Engineer: The target is an excisionase from Tistrella, possibly just one domain of it.

Target sequence: MTTRVLHYAGLPVRERESADALPPLVGADQVELRVRQDGREHVLILPEGAVRAVSTLLTSLIEGERVAVLADDQELTPAEAAEILGMSRPMVVLRMDRGDLPFRMVGSHRRVRLADVLKLQAAGEARQKALDALAADTEDLICHHEL

Starting minibinder: DDEEEENEIRLKIIALKLKIVYKKYQEMLFSGSLSSDFLKELYSYLKRIRKRFDEYADNNSETEIEVKDVLDYLEKELKYLIKKFQ

Here is the predicted structure of the unmutated complex.
């Protein structure tokens, strides 16, 4: 997993609390990136796509999520995809065979796009989150009435 | 009305049972250790959950939709794995 990650990021609690005052970036008239180096200053007005990417990244970090910054065209082996998806390599291959995970061949080797792996991961996490929320309500009711 | 509230509570109890099935499914995916007998047992349990869901679902509540989505997903997944590993 480590050889194809451009950057891992996470904020400790103290830094997240300091950043709570960030204004919403999406919807701003413009967003600038200001870089000062060696007595020089460079200002870049961020295009809309970059504003959305930065907003997503900052929101995730402030909420306490760890993020990986990866190129959209980054390709993975089935073994690398398995590590991300939390399943065995044969189970990843079954998803490929069924058409749930697009792949291409490079010679005799399968390659999958990171974006497609992350989409599959996100779908699984969403299902887990929904069940956890519903089950937590029920567990509270049972514990409250049985105690 | 009172019947709708009871059905909503029953659907949430079904969600708790689905959470158990989902966790066992995830454990099988992680380990890659599949047993045909275990898959069939789990699928049979899931079919009983479906029967209860069909009895209690009646008005497309948010809870009903969420439970149905997971139930549909797990039925598709377990059925596929059973077929693949016969």
């Amino acid at each position: 997993m480590t050889t194809r990650v451009l950057h891992y990021a996470g904020l400790p609690v103290r830094e997240r609390e300091s950043a709570d005052a960030l204004p919403p970036l999406v919807g701003a008239d413009q967003v600038e990136l200001r870089v000062r180096q060696d007595g020089r200053e460079h200002v870049l007005i961020l295009p809309e796509g970059a504003v959305r990417a930065v907003s997503t990244l900052l929101t995730s970090l402030i909420e306490g999520e760890r993020v990986a910054v990866l190129a959209d065209d980054q390709e993975l082996t089935p073994a690398e995809a398995a590590e991300i998806l939390g399943m065995s390599r044969p189970m990843v291959v079954l998803r490929m065979d069924r058409g749930d995970l697009p792949f291409r061949m490079v010679g005799s080797h399968r390659r999958v796009r990171l974006a497609d792996v992350l989409k599959l991961q996100a779908a699984g996490e969403a299902r887990q989150k929904a069940l956890d929320a519903l089950a937590a309500d029920t567990e509270d009711l049972i514990c409250h009435h049985e105690l | 009305d009172d019947e709708e509230e009871e059905n909503e509570i029953r659907l949430k109890i079904i969600a708790l049972k689905l959470k158990i099935v989902y966790k066992k499914y995830q454990e099988m995916l992680f380990s890659g250790s599949l047993s045909s007998d275990f898959l069939k047992e789990l699928y049979s349990y899931l079919k009983r959950i479906r029967k209860r869901f069909d009895e209690y679902a009646d008005n497309n509540s948010e809870t009903e939709i969420e439970v149905k989505d997971v139930l549909d997903y797990l039925e598709k997944e377990l059925k596929y794995l059973i077929k693949k590993f016969q």

All structures and outcomes here are model predictions, so experiments might show something different.

The first design is p.Ala15Tyr + p.Lys19Met + p.Gly32Tyr. What does it replace?

Analyst: Binder Ala15 rests against target Leu134, Lys19 forms a salt bridge with target Asp132, and Gly32, in a loop, grazes target Ser88. The combination is predicted to be strongly damaging. Tyr15 still meets Leu134, Met19 lies against target Leu131 and Ala135, and Tyr32 covers target Ser88, Pro90 and Met91. The added contact may not repay the lost salt bridge, though any of the mutations could be responsible.

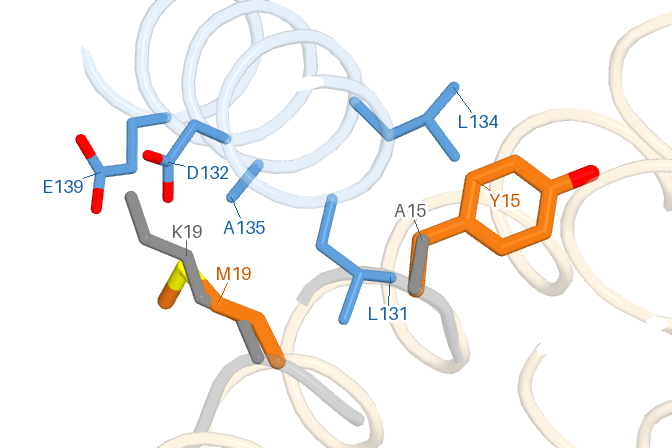
Mutations p.Lys19Met and p.Ala15Tyr near target Leu131, Asp132, Leu134 and Ala135, with old side chains gray, new ones orange and target residues blue. The close-ups each come from a single predicted structure, whose polar contacts are dashed; some don't hold up in repeat predictions, and the text doesn't count them.

Engineer: What about p.Leu34Tyr + p.Glu66Ala + p.Lys84Leu?

Analyst: The binder's loop residue Leu34 touches target Met91, while in helix 3 Glu66 skims target Leu134 and Lys84 leans on target Leu94. These mutations are predicted to be tolerated, leaving the starting design as the running best. Each replacement keeps the same partner, although binder Phe85 loses Met91. Neither removed charge was in a salt bridge with the target, which may explain the indifference.

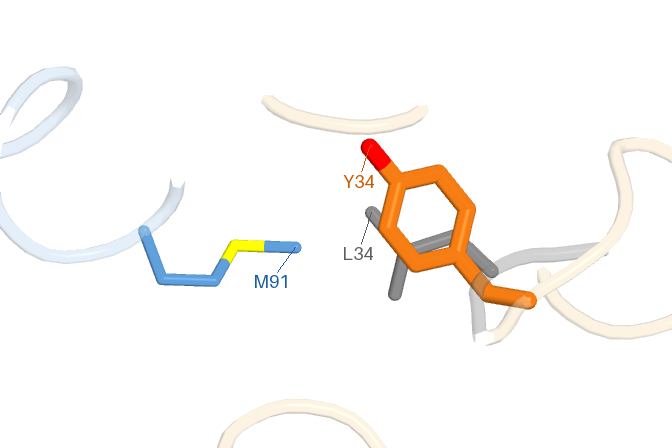
Mutation p.Leu34Tyr beside target Met91.

Engineer: How does p.Gln26Asn + p.Val70Ile fare?

Analyst: Gln26 in binder helix 1 hydrogen-bonds to target Gln128, and Val70 in helix 3 contacts target Leu131. The calculation favors this pair, and it becomes the running best. The shorter Asn26 gives up the hydrogen bond, and binder Lys12 loses a backbone bond to target Thr138. However, Ile70 keeps Leu131, binder Leu18 and Lys19 join it there, and Leu16 gains target Ala135. Fuller burial of Leu131 plausibly helps, but the mutations' effects cannot be separated.

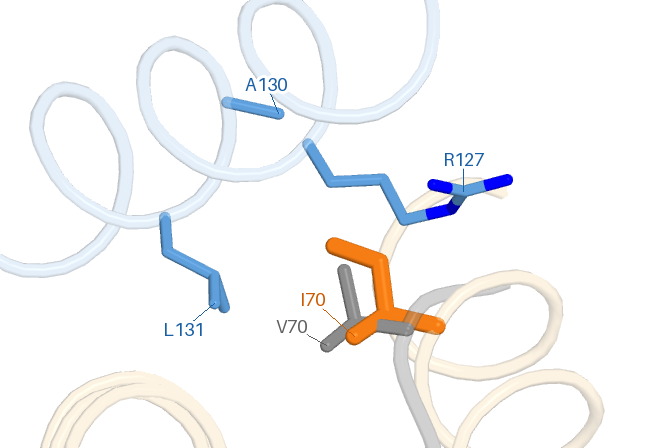
Mutation p.Val70Ile near target Arg127, Ala130 and Leu131.

Engineer: From that new base, what happens with p.Tyr25Pro + p.Tyr80Glu?

Analyst: Binder Tyr25 hydrogen-bonds to target Arg95, and Tyr80 lies against target Arg98. The result is heavily disfavored by the calculation, with no reliable placement of the binder and so no new contacts to read. Proline may disrupt helix 1, since it lacks a backbone amide hydrogen, and glutamate removes an aromatic face from helix 3.

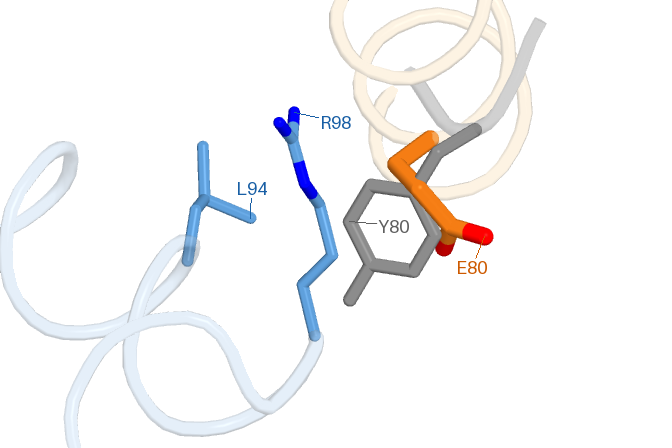
Mutation p.Tyr80Glu with target Leu94 and Arg98.

Engineer: And p.Leu29Gln + p.Leu34Lys + p.Tyr73Phe?

Analyst: Binder Leu29 contacts target Met87, Met91 and Arg95, with a backbone-to-backbone hydrogen bond to Ser88. Leu34 also touches Met91, and Tyr73 rests on target Arg127. The predicted effect is neutral, so the running best stands. Gln29 keeps Met87 and the backbone bond while adding a hydrogen bond to Arg95, and Phe73 stays on Arg127. Lys34 leaves the interface, but binder Met28 and Leu81 take up Met91, perhaps compensating.

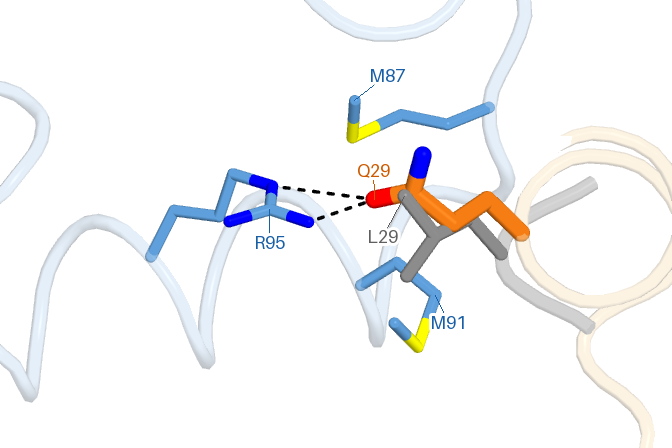
Mutation p.Leu29Gln among target Met87, Met91 and Arg95.

Engineer: What does the model make of p.Leu16Ile + p.Tyr80Phe?

Analyst: Binder Leu16 sits against target Ala135 and Thr138, and Tyr80 against target Arg98. Both together are predicted to be tolerated, without displacing the running best. Ile16 additionally reaches target Ile142, and Phe80 adds target Leu94. These conservative swaps preserve hydrophobic bulk, and the hydroxyl of Tyr80 appears dispensable.

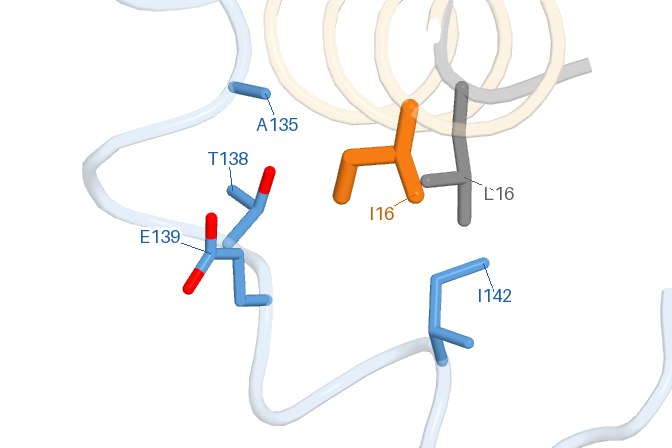
Mutation p.Leu16Ile near target Ala135, Thr138 and Ile142.

Engineer: Take p.Lys12Arg + p.Glu77Ala. What are those residues doing?

Analyst: Binder Lys12 only brushes target Leu134, Ala135 and Thr138. Glu77 forms salt bridges with target Arg95 and Arg98, despite lying near the like-charged Asp100. This design is predicted to be severely damaging. Arg12 gains a hydrogen bond to the backbone of Leu134, but Ala77 hardly reaches Arg98, and binder Tyr25 loses its bond to Arg95. Leaving those arginines without their acidic partner is the likeliest cost.

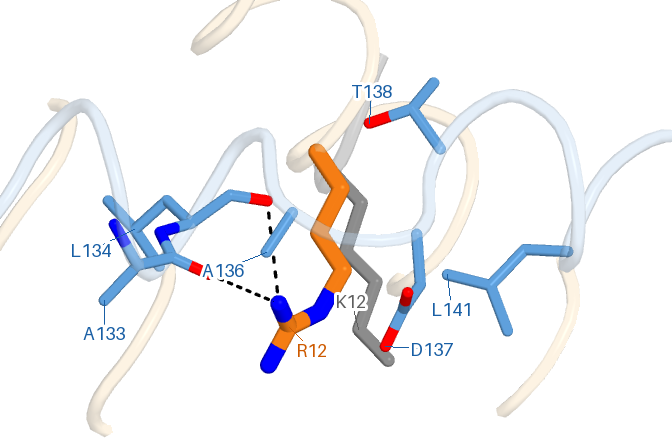
Mutation p.Lys12Arg near target Leu134, Asp137 and Thr138.

Engineer: Where does p.Tyr22Asp + p.Ile70Leu + p.Tyr73Asn lead?

Analyst: Binder Tyr22 hydrogen-bonds to the backbone of target Gly124 and nestles against Arg127, Gln128 and Leu131. Ile70 shares Leu131, and Tyr73 shares Arg127. The calculation strongly disfavors the trio and cannot settle on a bound arrangement. Replacing both rings with small polar groups probably strips the cover from this stretch of target helix, though the individual contributions are unknown.

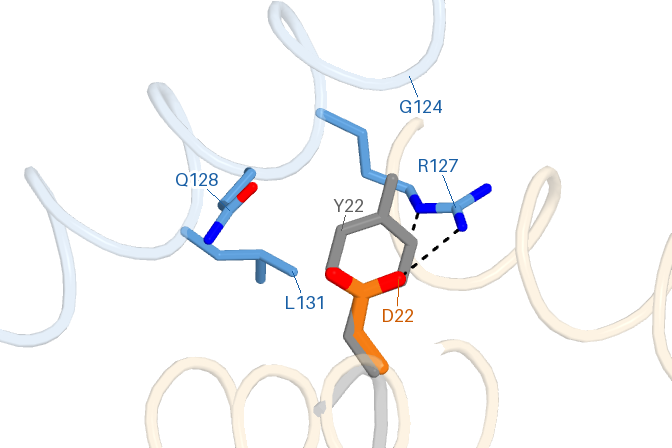
Mutation p.Tyr22Asp with target Gly124, Arg127, Gln128 and Leu131.

Engineer: What follows from p.Lys12Tyr + p.Phe30Tyr?

Analyst: Binder Lys12 has just its glancing contacts around target Leu134, while Phe30 lies against target Gly86. A large damaging effect is predicted. Tyr12 spreads over target Leu134, Asp137, Thr138 and Leu141, with a backbone hydrogen bond to Thr138. Meanwhile Tyr30 only skims Gly86, binder Leu18 loses target Leu131, and Thr63 loses Leu134. The new ring at 12 may shift the helices, but the contacts do not clearly explain so large a drop.

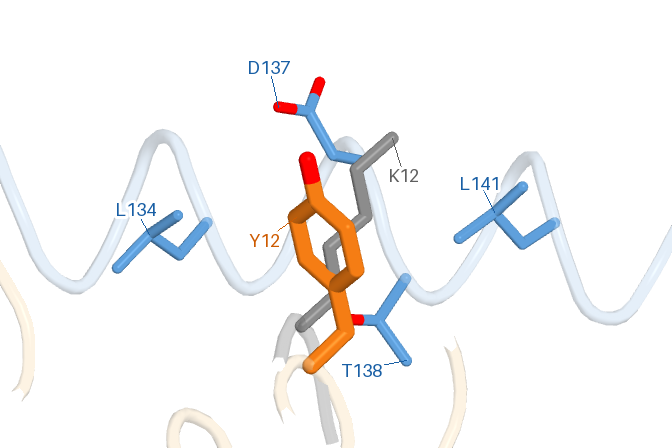
Mutation p.Lys12Tyr alongside target Leu134, Asp137, Thr138 and Leu141.

Engineer: How about p.Phe38Asp + p.Tyr73Phe + p.Tyr80Trp?

Analyst: Phe38 in binder helix 2 has no lasting contact with the target, Tyr73 rests on target Arg127, and Tyr80 on target Arg98. This set is predicted to be advantageous and becomes the running best. Asp38 stays off the interface and Phe73 keeps Arg127. Trp80 spans target Met91, Leu94, Arg95 and Arg98, and binder Leu81 also gains Met91. The broad indole suits both hydrophobic side chains and arginine stems, making it the likely contributor, although it is not tested alone.

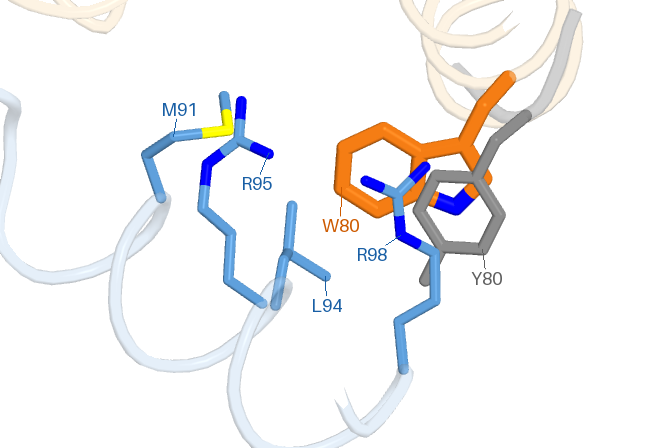
Mutation p.Tyr80Trp among target Met91, Leu94, Arg95 and Arg98.

Engineer: Building on that, what does p.Glu66Asp + p.Val67Leu + p.Phe73Met do?

Analyst: Binder Glu66 and Val67 lightly touch target Leu134, and Phe73 lies on target Arg127. The design is disfavored by the calculation. Asp66 loses contact, Leu67 settles against Leu134, and Met73 retains Arg127. Further along the helix, binder Trp80 loses target Met91 and Arg95, suggesting that helix 3 sits less well. A flexible methionine may also match arginine less well than a flat ring does.

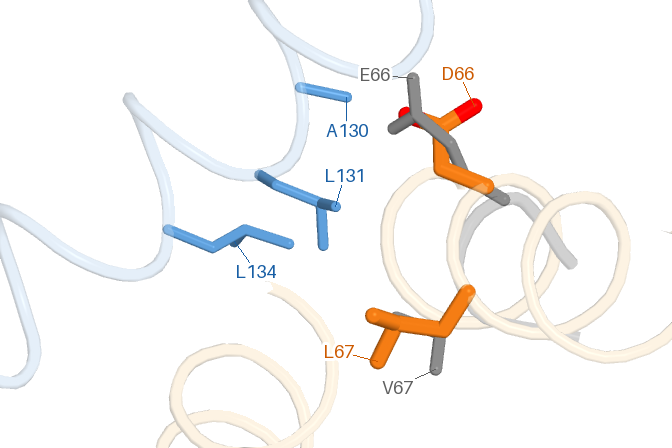
Mutations p.Val67Leu and p.Glu66Asp near target Ala130, Leu131 and Leu134.

Engineer: What is the prediction for p.Lys19Tyr + p.Tyr25Asp?

Analyst: Binder Lys19 lies along target Leu131 and pairs with Asp132, while Tyr25 hydrogen-bonds to target Arg95. Changing both is predicted to be highly damaging, and no trustworthy complex emerges. Tyrosine cannot reproduce the salt bridge. Aspartate could attract Arg95 in principle, but it may be too short, and it is a poor helix former.

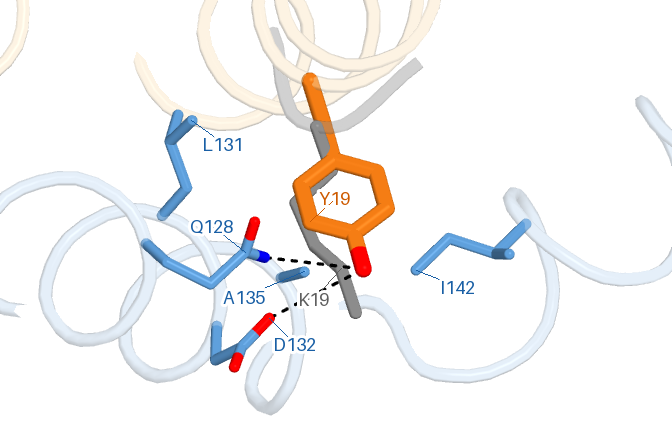
Mutation p.Lys19Tyr near target Leu131, Asp132 and Ala135.

Engineer: And p.Glu5Val + p.Glu62Thr?

Analyst: Neither Glu5 in binder helix 1 nor Glu62 in helix 3 consistently touches the target. The pair is predicted to be tolerated, and the running best is unchanged. The replacements also stay clear, which probably explains the result. Elsewhere, binder Lys12 regains a salt bridge with target Asp137 and a backbone bond to Thr138, while Ala15 loses target Ala135.

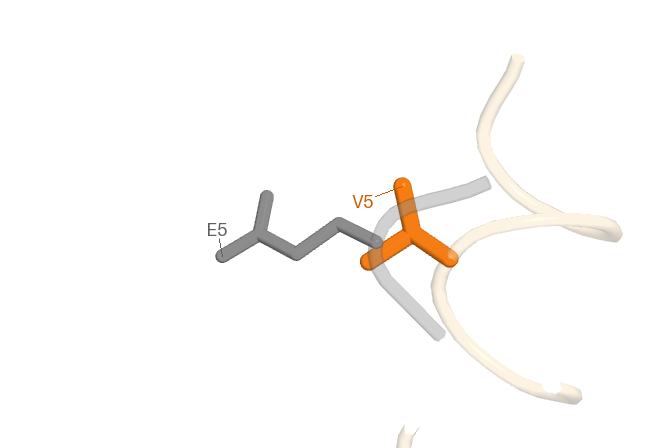
Mutation p.Glu5Val, with no target residue near enough to be drawn.

Engineer: How is p.Ile9Thr + p.Tyr25Trp judged?

Analyst: Binder Ile9 contacts Leu141 and His145 near the target's C-terminus, and Tyr25 bonds to target Arg95. The calculation disfavors these mutations. Thr9 drops out of the interface, Trp25 only grazes Arg95, and binder Trp80 loses target Met91 and Arg95, although Lys12 pairs with target Asp137. Threonine seems too small and polar for its patch, and tryptophan lacks the hydroxyl that probably engages the arginine.

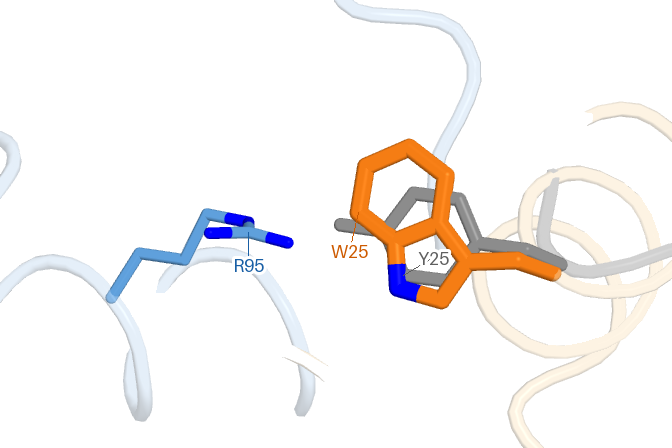
Mutation p.Tyr25Trp beside target Arg95.

Engineer: What comes of p.Ile13Lys + p.Phe73Leu + p.Trp80Tyr?

Analyst: Binder Ile13 touches target Leu147, Phe73 touches target Arg127, and Trp80 spans target Met91, Leu94, Arg95 and Arg98. The outcome is strongly disfavored by the calculation. Lys13 lets go of Leu147, Leu73 stays on Arg127, and Tyr80 keeps only Leu94 and Arg98. Binder Leu81 also loses Met91, though Leu34 gains it. Tyrosine at 80 served earlier running bests, so the other mutations probably share the cost.

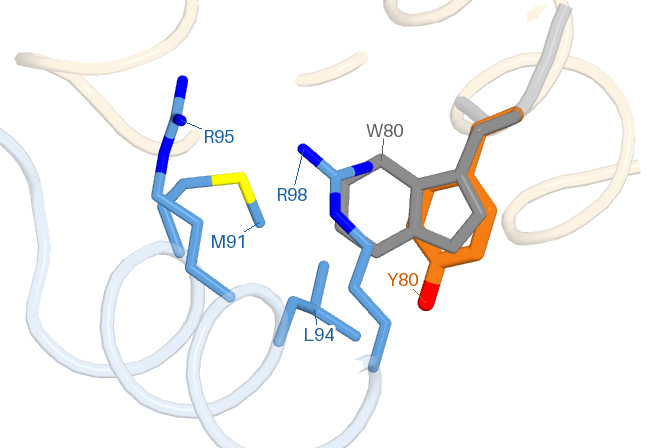
Mutation p.Trp80Tyr with target Met91, Leu94, Arg95 and Arg98.

Engineer: What about p.Ala15Arg + p.Lys19Thr + p.Phe85Asp?

Analyst: Binder Ala15 fits against target Leu134 and Ala135, Lys19 engages target Leu131 and Asp132, and Phe85 covers target Met91 and Leu94. Together these are predicted to be very damaging. Arg15 keeps only Leu134, Thr19 forfeits the salt bridge and scarcely reaches Leu131, and Asp85 leaves the interface. Binder Trp80 loses Met91 and Arg95 too. Charges in hydrophobic sites and the missing ion pair are all plausible causes.

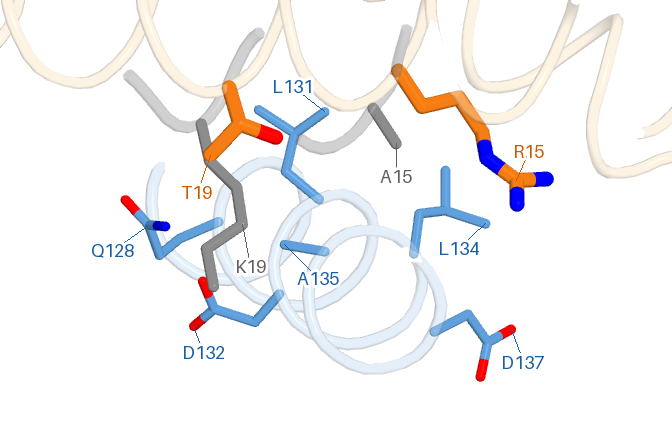
Mutations p.Ala15Arg and p.Lys19Thr near target Leu131, Asp132, Leu134 and Ala135.

Engineer: How does p.Phe30Asn + p.Phe73Gly turn out?

Analyst: Binder Phe30 lies against target Gly86, and Phe73 against target Arg127. The calculation disfavors this design by a wide margin. Asn30 still meets Gly86, but Gly73 no longer reaches the target. Binder Tyr22 loses its bond to target Gly124, and Trp80 loses target Arg95. Glycine likely leaves a gap and loosens helix 3, though Asn30 may contribute.

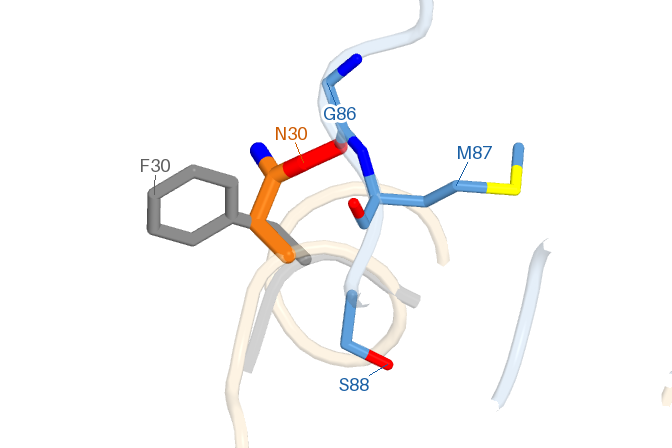
Mutation p.Phe30Asn near target Gly86, Met87 and Ser88.

Engineer: Which design is best overall?

Analyst: The one carrying p.Gln26Asn + p.Phe38Asp + p.Val70Ile + p.Tyr73Phe + p.Tyr80Trp. It is favored over the start, and its interface is confidently predicted.

Final sequence: DDEEEENEIRLKIIALKLKIVYKKYNEMLFSGSLSSDDLKELYSYLKRIRKRFDEYADNNSETEIEVKDILDFLEKELKWLIKKFQ

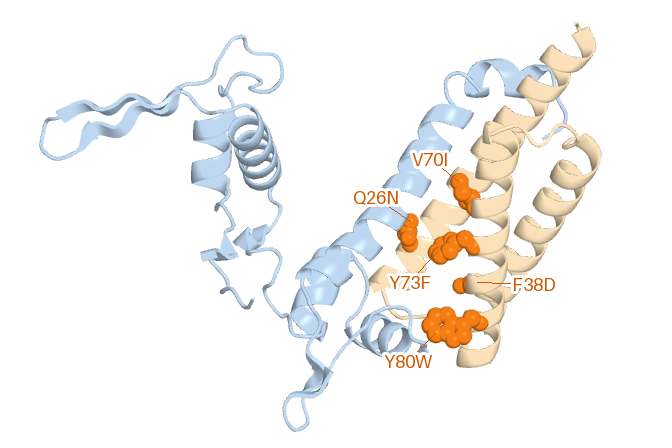
The whole final complex, with the target pale blue, the binder pale orange and side chains that differ from the start as orange spheres.

Engineer: So what does this target want from a binder?

Analyst: The predictions favor binder helices 1 and 3 covering two patches, though every design changes several residues, so single-position preferences are inferences.

Around target Met91, Leu94, Arg95 and Arg98, they favor a broad aromatic at binder position 80, preferably tryptophan, supported by Leu81 and Phe85. Glu77 supplies the negative charge for the arginines, and Tyr25 a hydrogen bond. Position 29 bonds through its backbone to target Ser88 and accepts leucine or glutamine, with Phe30 beside target Gly86.

Along the target's C-terminal helix, they favor binder Tyr22 and Ile70 around target Leu131, a ring at 73 against target Arg127, and Lys19 paired with target Asp132. A small Ala15 and hydrophobic side chains at 9, 13 and 16 continue the interface toward target Leu147.

Binder positions 5, 34, 62 and 84 appear permissive. The predictions argue against removing the charges at 19 or 77, replacing interface rings with small or acidic residues, adding bulk at 12 or 15, and putting proline or glycine into the contacting helices.